The target is a protein from a Chloroflexota bacterium, annotated as an antibiotic biosynthesis monooxygenase. The site is an alanine-rich helix face and the stretch of helix, loop and strand beside it, and the binder was a 64-residue minibinder. Every structure and binding outcome here was computed, not measured.

Target sequence: MTLEGRIRSVLLLQPRDGDYDALVALFKQHDILGLAMREAGCLNAELQVPVNRTGPIVVTAVWTSAAGYAAWRSHPVRERLSTDIERLTERAPESIAGGVYTIAAAVG

Starting binder: SEEEKMEELLEKYFEEYEEEYPGKSINGQVVLDILVIVAKELGLDDAEFDKYFKLLQEWLAENQ

Folding the sequences together gives this model.
């Protein structure tokens, strides 16, 4: 399956007090990435910790379509967890830059 | 036409965004959120949503 033409989302989360493990644990505890795959058109998702533990955690996902990603952004579970995420980040999630991208080329 | 109504609603909501958040740039996530509102008002299905999302991204690239 080629990902070319699909939508990729990127969310940047700066851990409060450098506590990368707390954010990782939150995502695992609630199976946030798996939920996106089961309930919104998410094809894959990763939570990535910088190798040197400096800078933001990257949450990236590939979606079947922009509509699928839009549904995830408004999903009740995601909204319910936003307070917990905000407590663990230095800035409110809506203030952290991220992006939505078209995958123009892919191999694999 | 549906395209004319789409453009009118998009202009309305982009103007409202700029009034609420003066000076903030419009990125792909803002475009997505506004399109969700417009799609609900026009009753767009997912395929139509995806089509207009792509067109809006192209429009932003040409007008920035």
């Amino acid at each position: 399956m080629t990902l070319e033409g699909r939508i990729r989302s990127v969310l940047l989360l700066q851990p409060r007090d450098g506590d990368y493990d707390a954010l990782v644990a939150l995502f695992k505890q609630h199976d946030i990435l798996g939920l996106a795959m089961r309930e919104a058109g998410c094809l894959n998702a990763e939570l990535q910790v910088p190798v040197n533990r400096t800078g933001p955690i990257v949450v990236t996902a590939v979606w079947t379509s922009a509509a699928g990603y839009a549904a995830w952004r408004s999903h009740p579970v995601r909204e319910r967890l936003s307070t917990d995420i905000e407590r663990l980040t230095e800035r409110a999630p809506e203030s952290i830059a991220g992006g939505v991208y078209t995958i123009a080329a892919a191999v694999g | 036409s549906e395209e004319e109504k789409m453009e009118e609603l998009l202009e309305k909501y982009f103007e409202e965004y700029e009034e609420e958040y003066p000076g903030k740039s419009i990125n792909g996530q803002v475009v997505l959120d506004i399109l969700v509102i417009v799609a609900k008002e026009l009753g767009l299905d997912d395929a139509e949503f995806d089509k207009y999302f792509k067109l809006l991204q192209e429009w932003l690239a040409e007008n920035q």

In the starting model, the binder's second helix lay against target Y69, A70, R73, G99 and V100, while its third helix covered target A66, A67 and A70. Each variant was made from the best design so far, called the reference, and compared with it.

The first variant combined F49L and D50Y. Binder F49 had rested on target A66, A67 and A70, and binder D50 had hydrogen-bonded to the backbone of the first two. The pair likely made a looser binder, and the starting design remained the reference. No reliable pose emerged. A smaller hydrophobic group and the loss of a backbone-binding carboxylate could each have contributed.

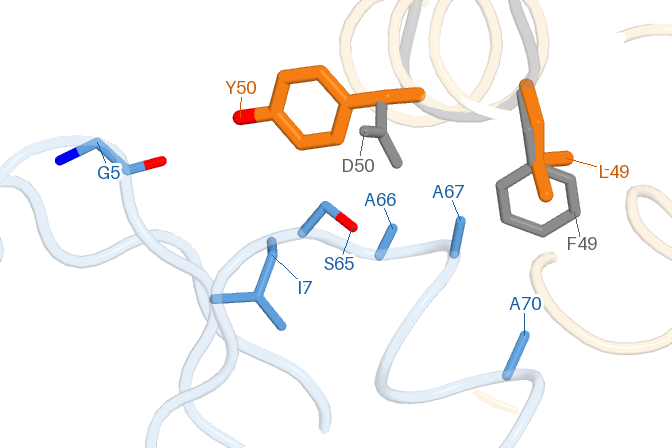
F49L and D50Y laid onto the earlier pose near target A66, A67 and A70, with old side chains gray, new ones orange and target residues blue. Each close-up shows one of several predicted models, with close polar atoms joined by dashes; some don't hold up in repeat predictions, and the text doesn't count them.

Next came V36I, at a second-helix position that touched target A70. Relative to the reference, it probably bound far better, and it was carried forward. The isoleucine kept that contact and also reached target R73. Its extra carbon plausibly filled space between the small alanine and the nonpolar stem of the arginine.

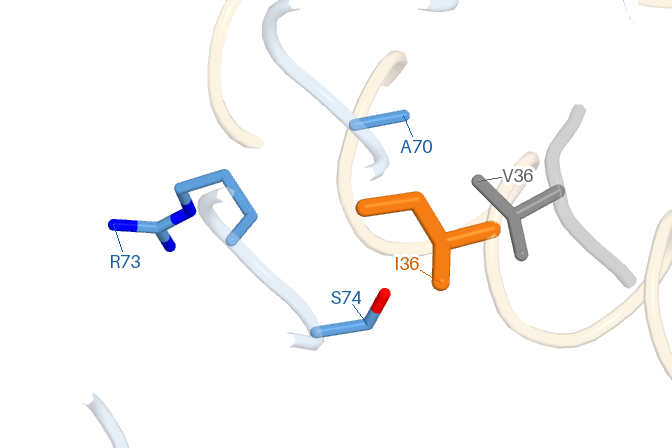
V36I beside target A70, R73 and S74.

K24Y, Q29N and L60V were tried together. Binder K24, in a loop, had grazed target E94 and S95. Binder Q29 had hydrogen-bonded to target Y69 and leaned on V100, while binder L60 had no lasting contact. This set was predicted to outperform the reference and replaced it.

Binder Y24 settled against target I96. Binder N29 kept the bond to target Y69 and added bonds to the backbone of target V10 and A97. Nearby, binder Y21 gained contact with target P93 and I96, and binder N27 bonded to the I96 backbone, although binder D50 lost a bond to target S65. Binder V60 stayed clear of the target. The shorter amide and new aromatic ring may have seated this region more snugly, but no edit can take the credit alone.

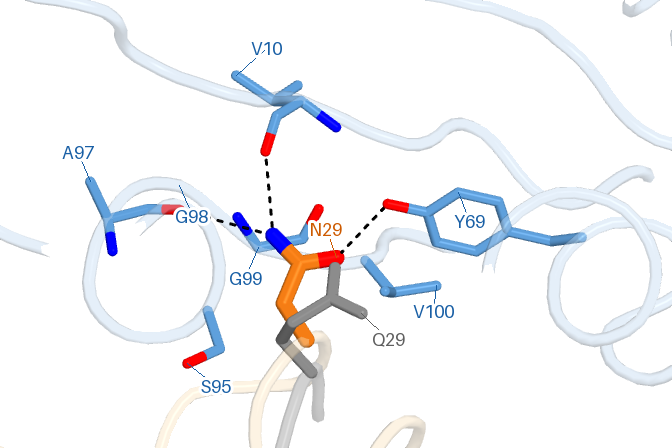
Q29N among target V10, Y69, S95, A97 and G99.

Y21K, N27V and G28Y changed the same region. Binder Y21 had covered target P93 and I96, binder N27 had bonded to the I96 backbone and lain over G98 and G99, and binder G28 had brushed target G99 and V100. Against the reference, the trio likely lost by a wide margin. The complex could not be modelled with confidence. Valine has no side-chain hydrogen bond to offer, lysine lacks a flat ring, and tyrosine may not fit where glycine sat.

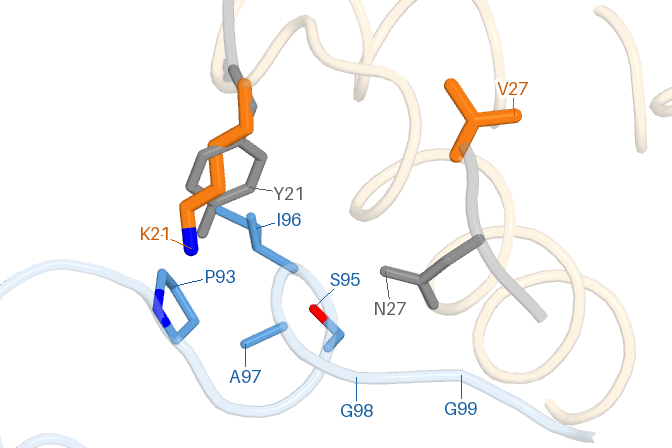
N27V and Y21K laid onto the earlier pose near target P93, I96, G98 and G99.

Another variant carried Y24L, I36Q and F49L. The old side chains had touched, in that order, target I96, target A70, and the A66, A67 and A70 patch. This binder was predicted to fall far short of the reference. Binder L24 had no stable contact and binder L49 no longer reached target A70. Binder Q36 made hydrogen bonds to the A70 backbone and target S74, which apparently did not make up for the thinner hydrophobic packing.

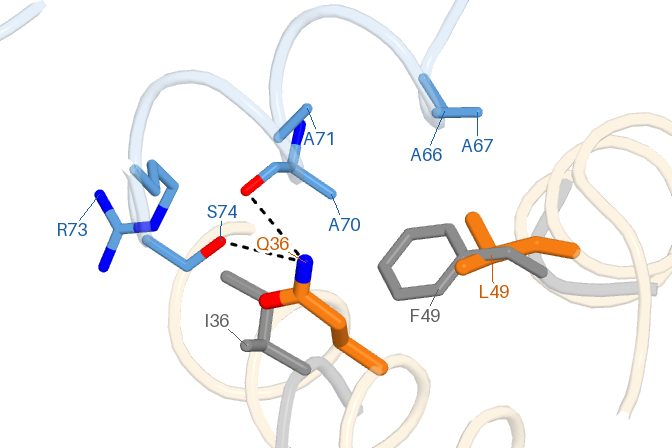
F49L and I36Q near target A66, A67, A70 and S74.

D46E and D50I altered the third helix, where binder D46 had leaned on target A67 and binder D50 had held the backbone of target A66 and A67. With both in place, modelled binding was much weaker. The pose shifted, the new side chains only skimmed target A71 and A67, and binder I36 and F49 came off target A70 and A66 respectively. Isoleucine cannot replace the aspartate's hydrogen bonds, which may have let the binder slip.

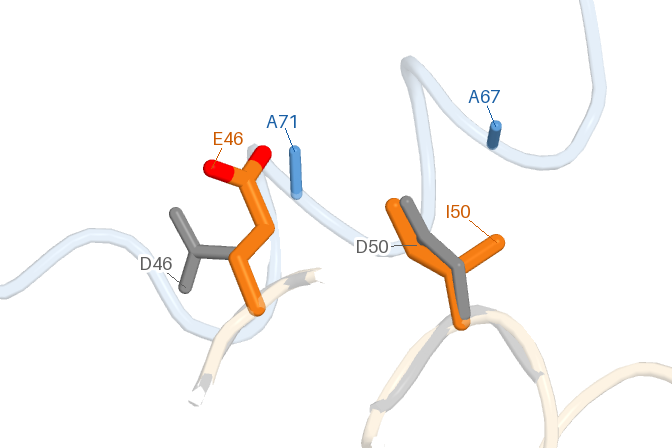
D50I and D46E near target A67 and A71, with the old binder laid onto the new pose.

Y17F, D50L and F53L followed. Binder Y17 had touched target I96, binder D50 made its backbone bonds, and binder F53 had rested on target A66 and V100. These edits likely made a much looser binder, for which no convincing pose was found. Losing the carboxylate was again a suspect, though the smaller side chain at 53 and the missing hydroxyl at 17 could also have mattered.

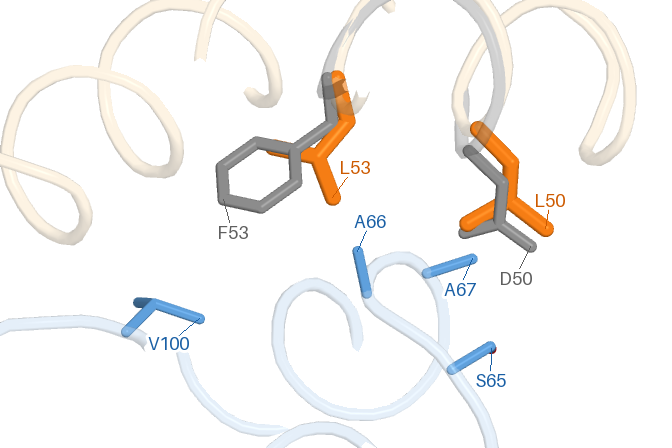
D50L and F53L laid onto the earlier pose near target A66, A67 and V100.

Y21W was paired with V30L. Binder Y21 had spanned target P93 and I96, while binder V30 had only brushed target S95 and I96. Relative to the reference, the pair probably bound far worse. The tryptophan touched only P93, and the leucine held no lasting contact. Both side chains grew yet covered less of the target, suggesting a poorer fit around I96.

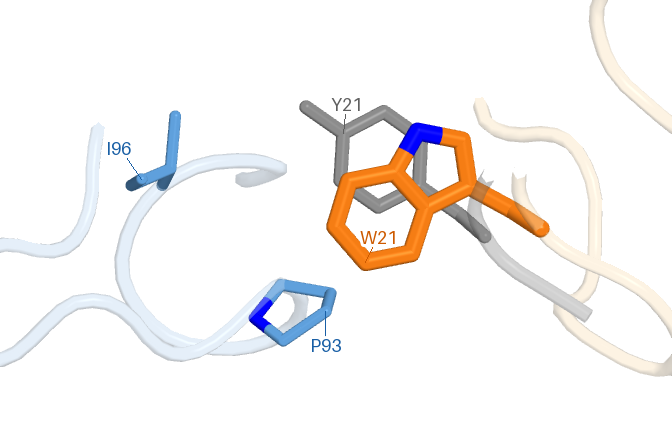
Y21W beside target P93 and I96.

L10A and Y17W both fell in the first helix. Binder L10 had made no regular contact with the target, and binder Y17 had lain against target I96. The set was predicted to outperform the reference and became the new one. The alanine stayed off the target and the tryptophan only grazed I96, so the contacts did not explain the gain. A change in the binder's own packing is one possibility.

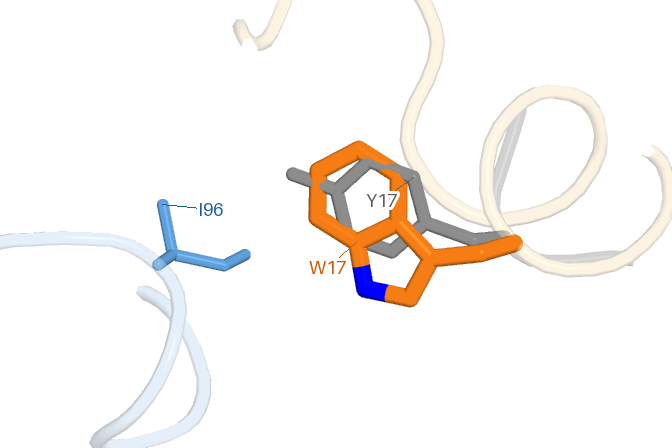
Y17W beside target I96.

D33S came with D46E. Binder D33 had formed a salt bridge with target R73, and binder D46 had touched target A67. Against the reference, this variant likely lost heavily. The serine still hydrogen-bonded to R73 and the glutamate still met A67, but binder L32 came off target A66. Trading a charge pair for a neutral bond is a plausible cost, although D46E could share the blame.

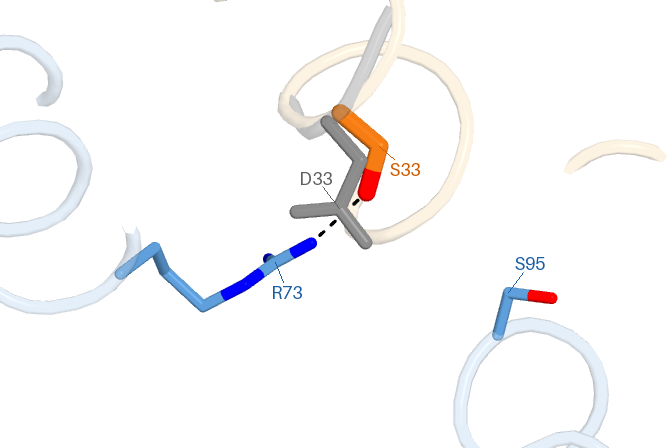
D33S near target R73 and S95.

N27Y was tested alone. Binder N27 had by now bonded to the backbone of both target S95 and I96 while lying across G98 and G99. The binder with N27Y was predicted to trail the reference badly. The tyrosine found no stable contact, and binder N29 lost its bonds to target V10 and Y69. A large ring probably could not sit where the compact amide had, unsettling its neighbor too.

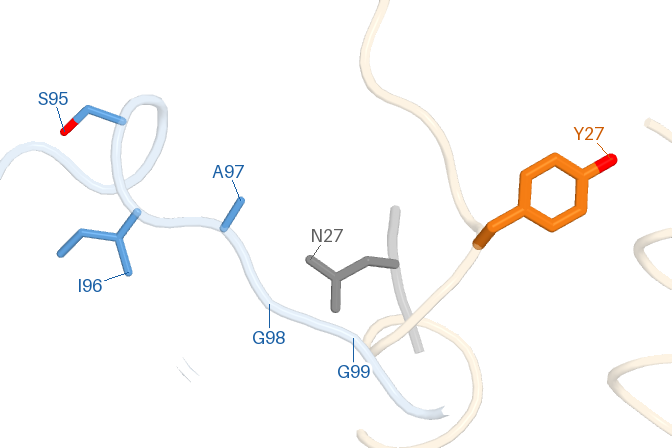
N27Y near target S95, I96, G98 and G99.

F49W, D50V and F53W reworked the third helix. The binder's two phenylalanines had together covered target A66, A67, A70 and V100, with binder D50 bonding to the backbone between them. With these edits in place, predicted binding was far weaker, and no trustworthy pose was obtained. The larger rings may have crowded the shallow alanine face, but the aspartate's bonds were removed at the same time.

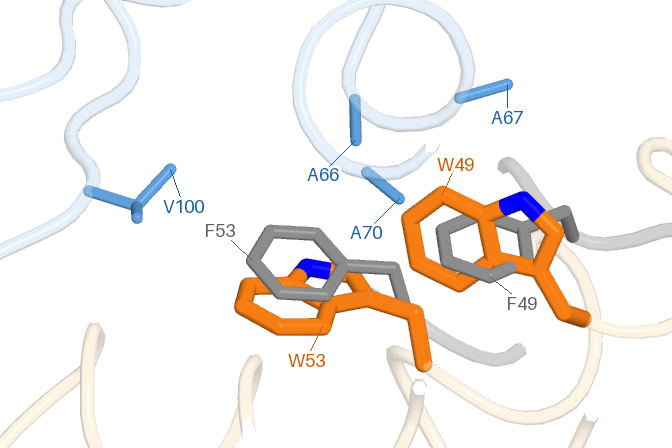
F49W and F53W near target A66, A67, A70 and V100.

L32I was combined with D50G. Binder L32 had nestled among target A66, Y69, A70 and R73, next to the backbone held by binder D50. The edits likely made a looser binder. The isoleucine kept only Y69 and A70, perhaps because it branches closer to the backbone than leucine, and the glycine made no lasting contact.

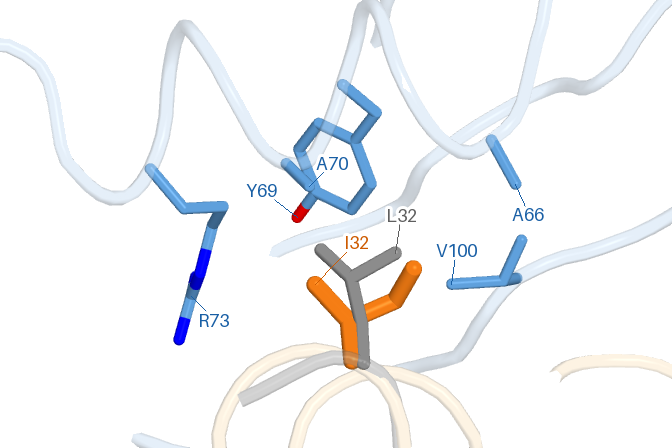
L32I among target A66, Y69, A70 and R73.

F49Q changed only the binder ring that spanned target A66, A67 and A70. Relative to the reference, it probably bound far worse. The glutamine touched just A67, and binder L32 lost target A66. Alanine methyl groups offer an amide no hydrogen bonds, so this patch appears to need a broad nonpolar cover. That also fits the reduced reach seen with leucine.

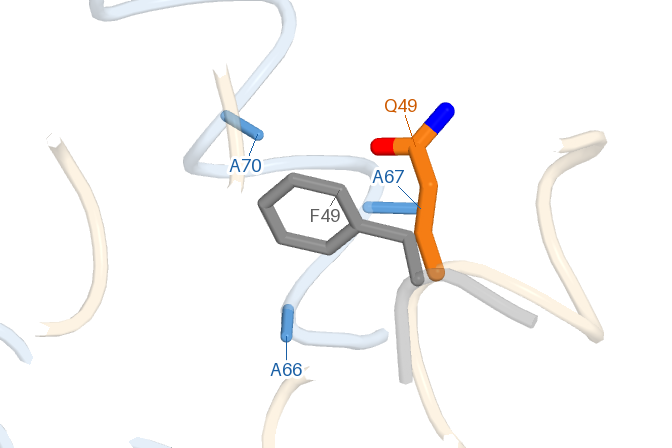
F49Q over target A66, A67 and A70.

W17M replaced the binder tryptophan that grazed target I96. This edit was predicted to underperform the reference. The methionine actually made firmer contact with I96, so direct packing did not account for the result. The tryptophan may help by supporting the binder's own shape.

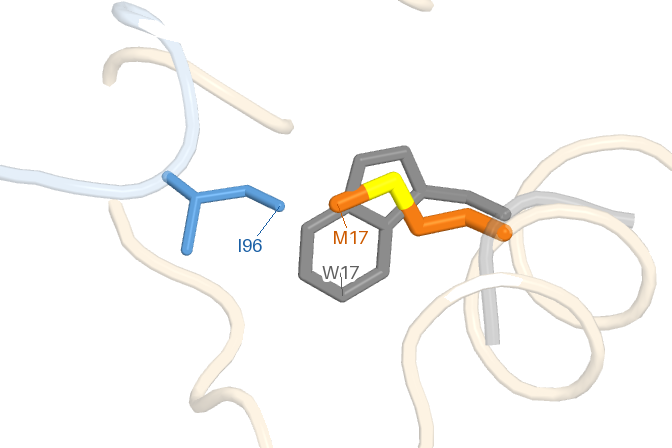
W17M beside target I96.

N27F returned to the binder asparagine that bonded to the backbone of target S95 and I96. Against the reference, it likely lost by a large margin. Like tyrosine, phenylalanine made no stable contact, and binder N29 again lost its bonds to target V10 and Y69. Together the two variants suggest that this spot needs a small hydrogen-bonding group and has little room for a ring.

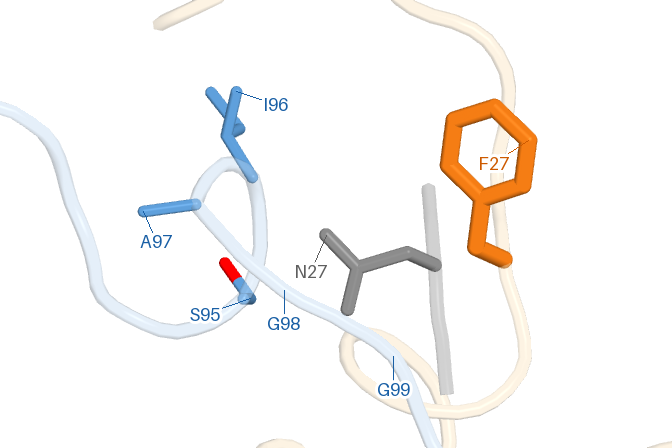
N27F near target S95, I96, G98 and G99.

D50G by itself removed the binder side chain that bonded to the backbone of target A66 and A67. This binder was predicted to underperform the reference by far. The glycine lost touch with the target, and binder L32 slipped off A66. Aspartate is well suited to exposed backbone NH groups near the start of a helix, and losing that anchor could help explain every poor result involving position 50. The contacts did not show why the drop was milder alongside L32I.

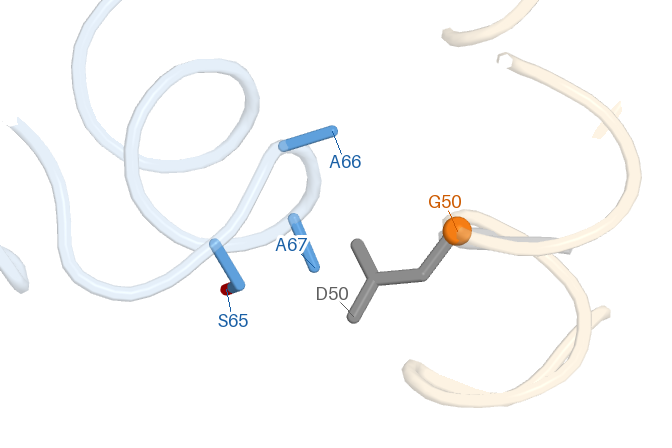
D50G near target S65, A66 and A67.

The best design overall was the reference established by L10A and Y17W, which also carried V36I, K24Y, Q29N and L60V. Its interface was modelled with confidence, and it was predicted to bind far better than the starting design.

Final binder: SEEEKMEELAEKYFEEWEEEYPGYSINGNVVLDILIIVAKELGLDDAEFDKYFKLLQEWVAENQ

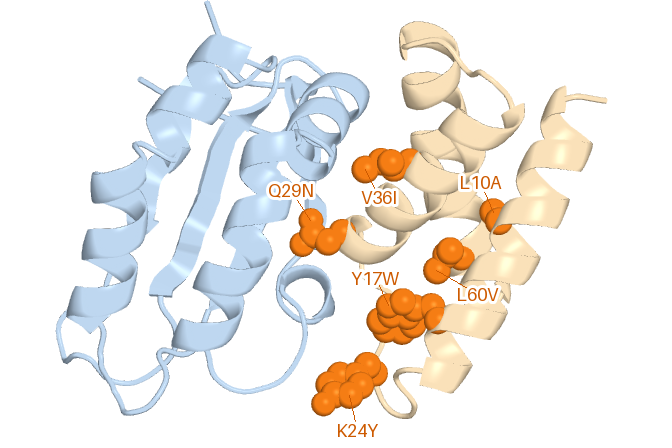
The whole final complex, with the target pale blue, the binder pale orange and the side chains that differ from the start as orange spheres.

For this target, the predictions favor a close hydrophobic cover over A66, A67 and A70, pinned by short polar side chains. On the binder, the clearest single-edit evidence supports isoleucine at 36, phenylalanine at 49, aspartate at 50 for the target's helix backbone, and asparagine at 27 for the backbone of target S95 and I96. Tryptophan at 17 was preferred to methionine for reasons the contacts left open.

Other binder preferences rest on combined edits and are less certain. They are asparagine at 29 for target V10 and Y69, leucine at 32 and phenylalanine at 53 for packing, aspartate at 33 opposite target R73, aspartate at 46 beside target A67, and tyrosines at 21 and 24 against target P93 and I96. The predictions argue against rings at binder position 27, a polar side chain at 49, and giving up the aspartate at 50.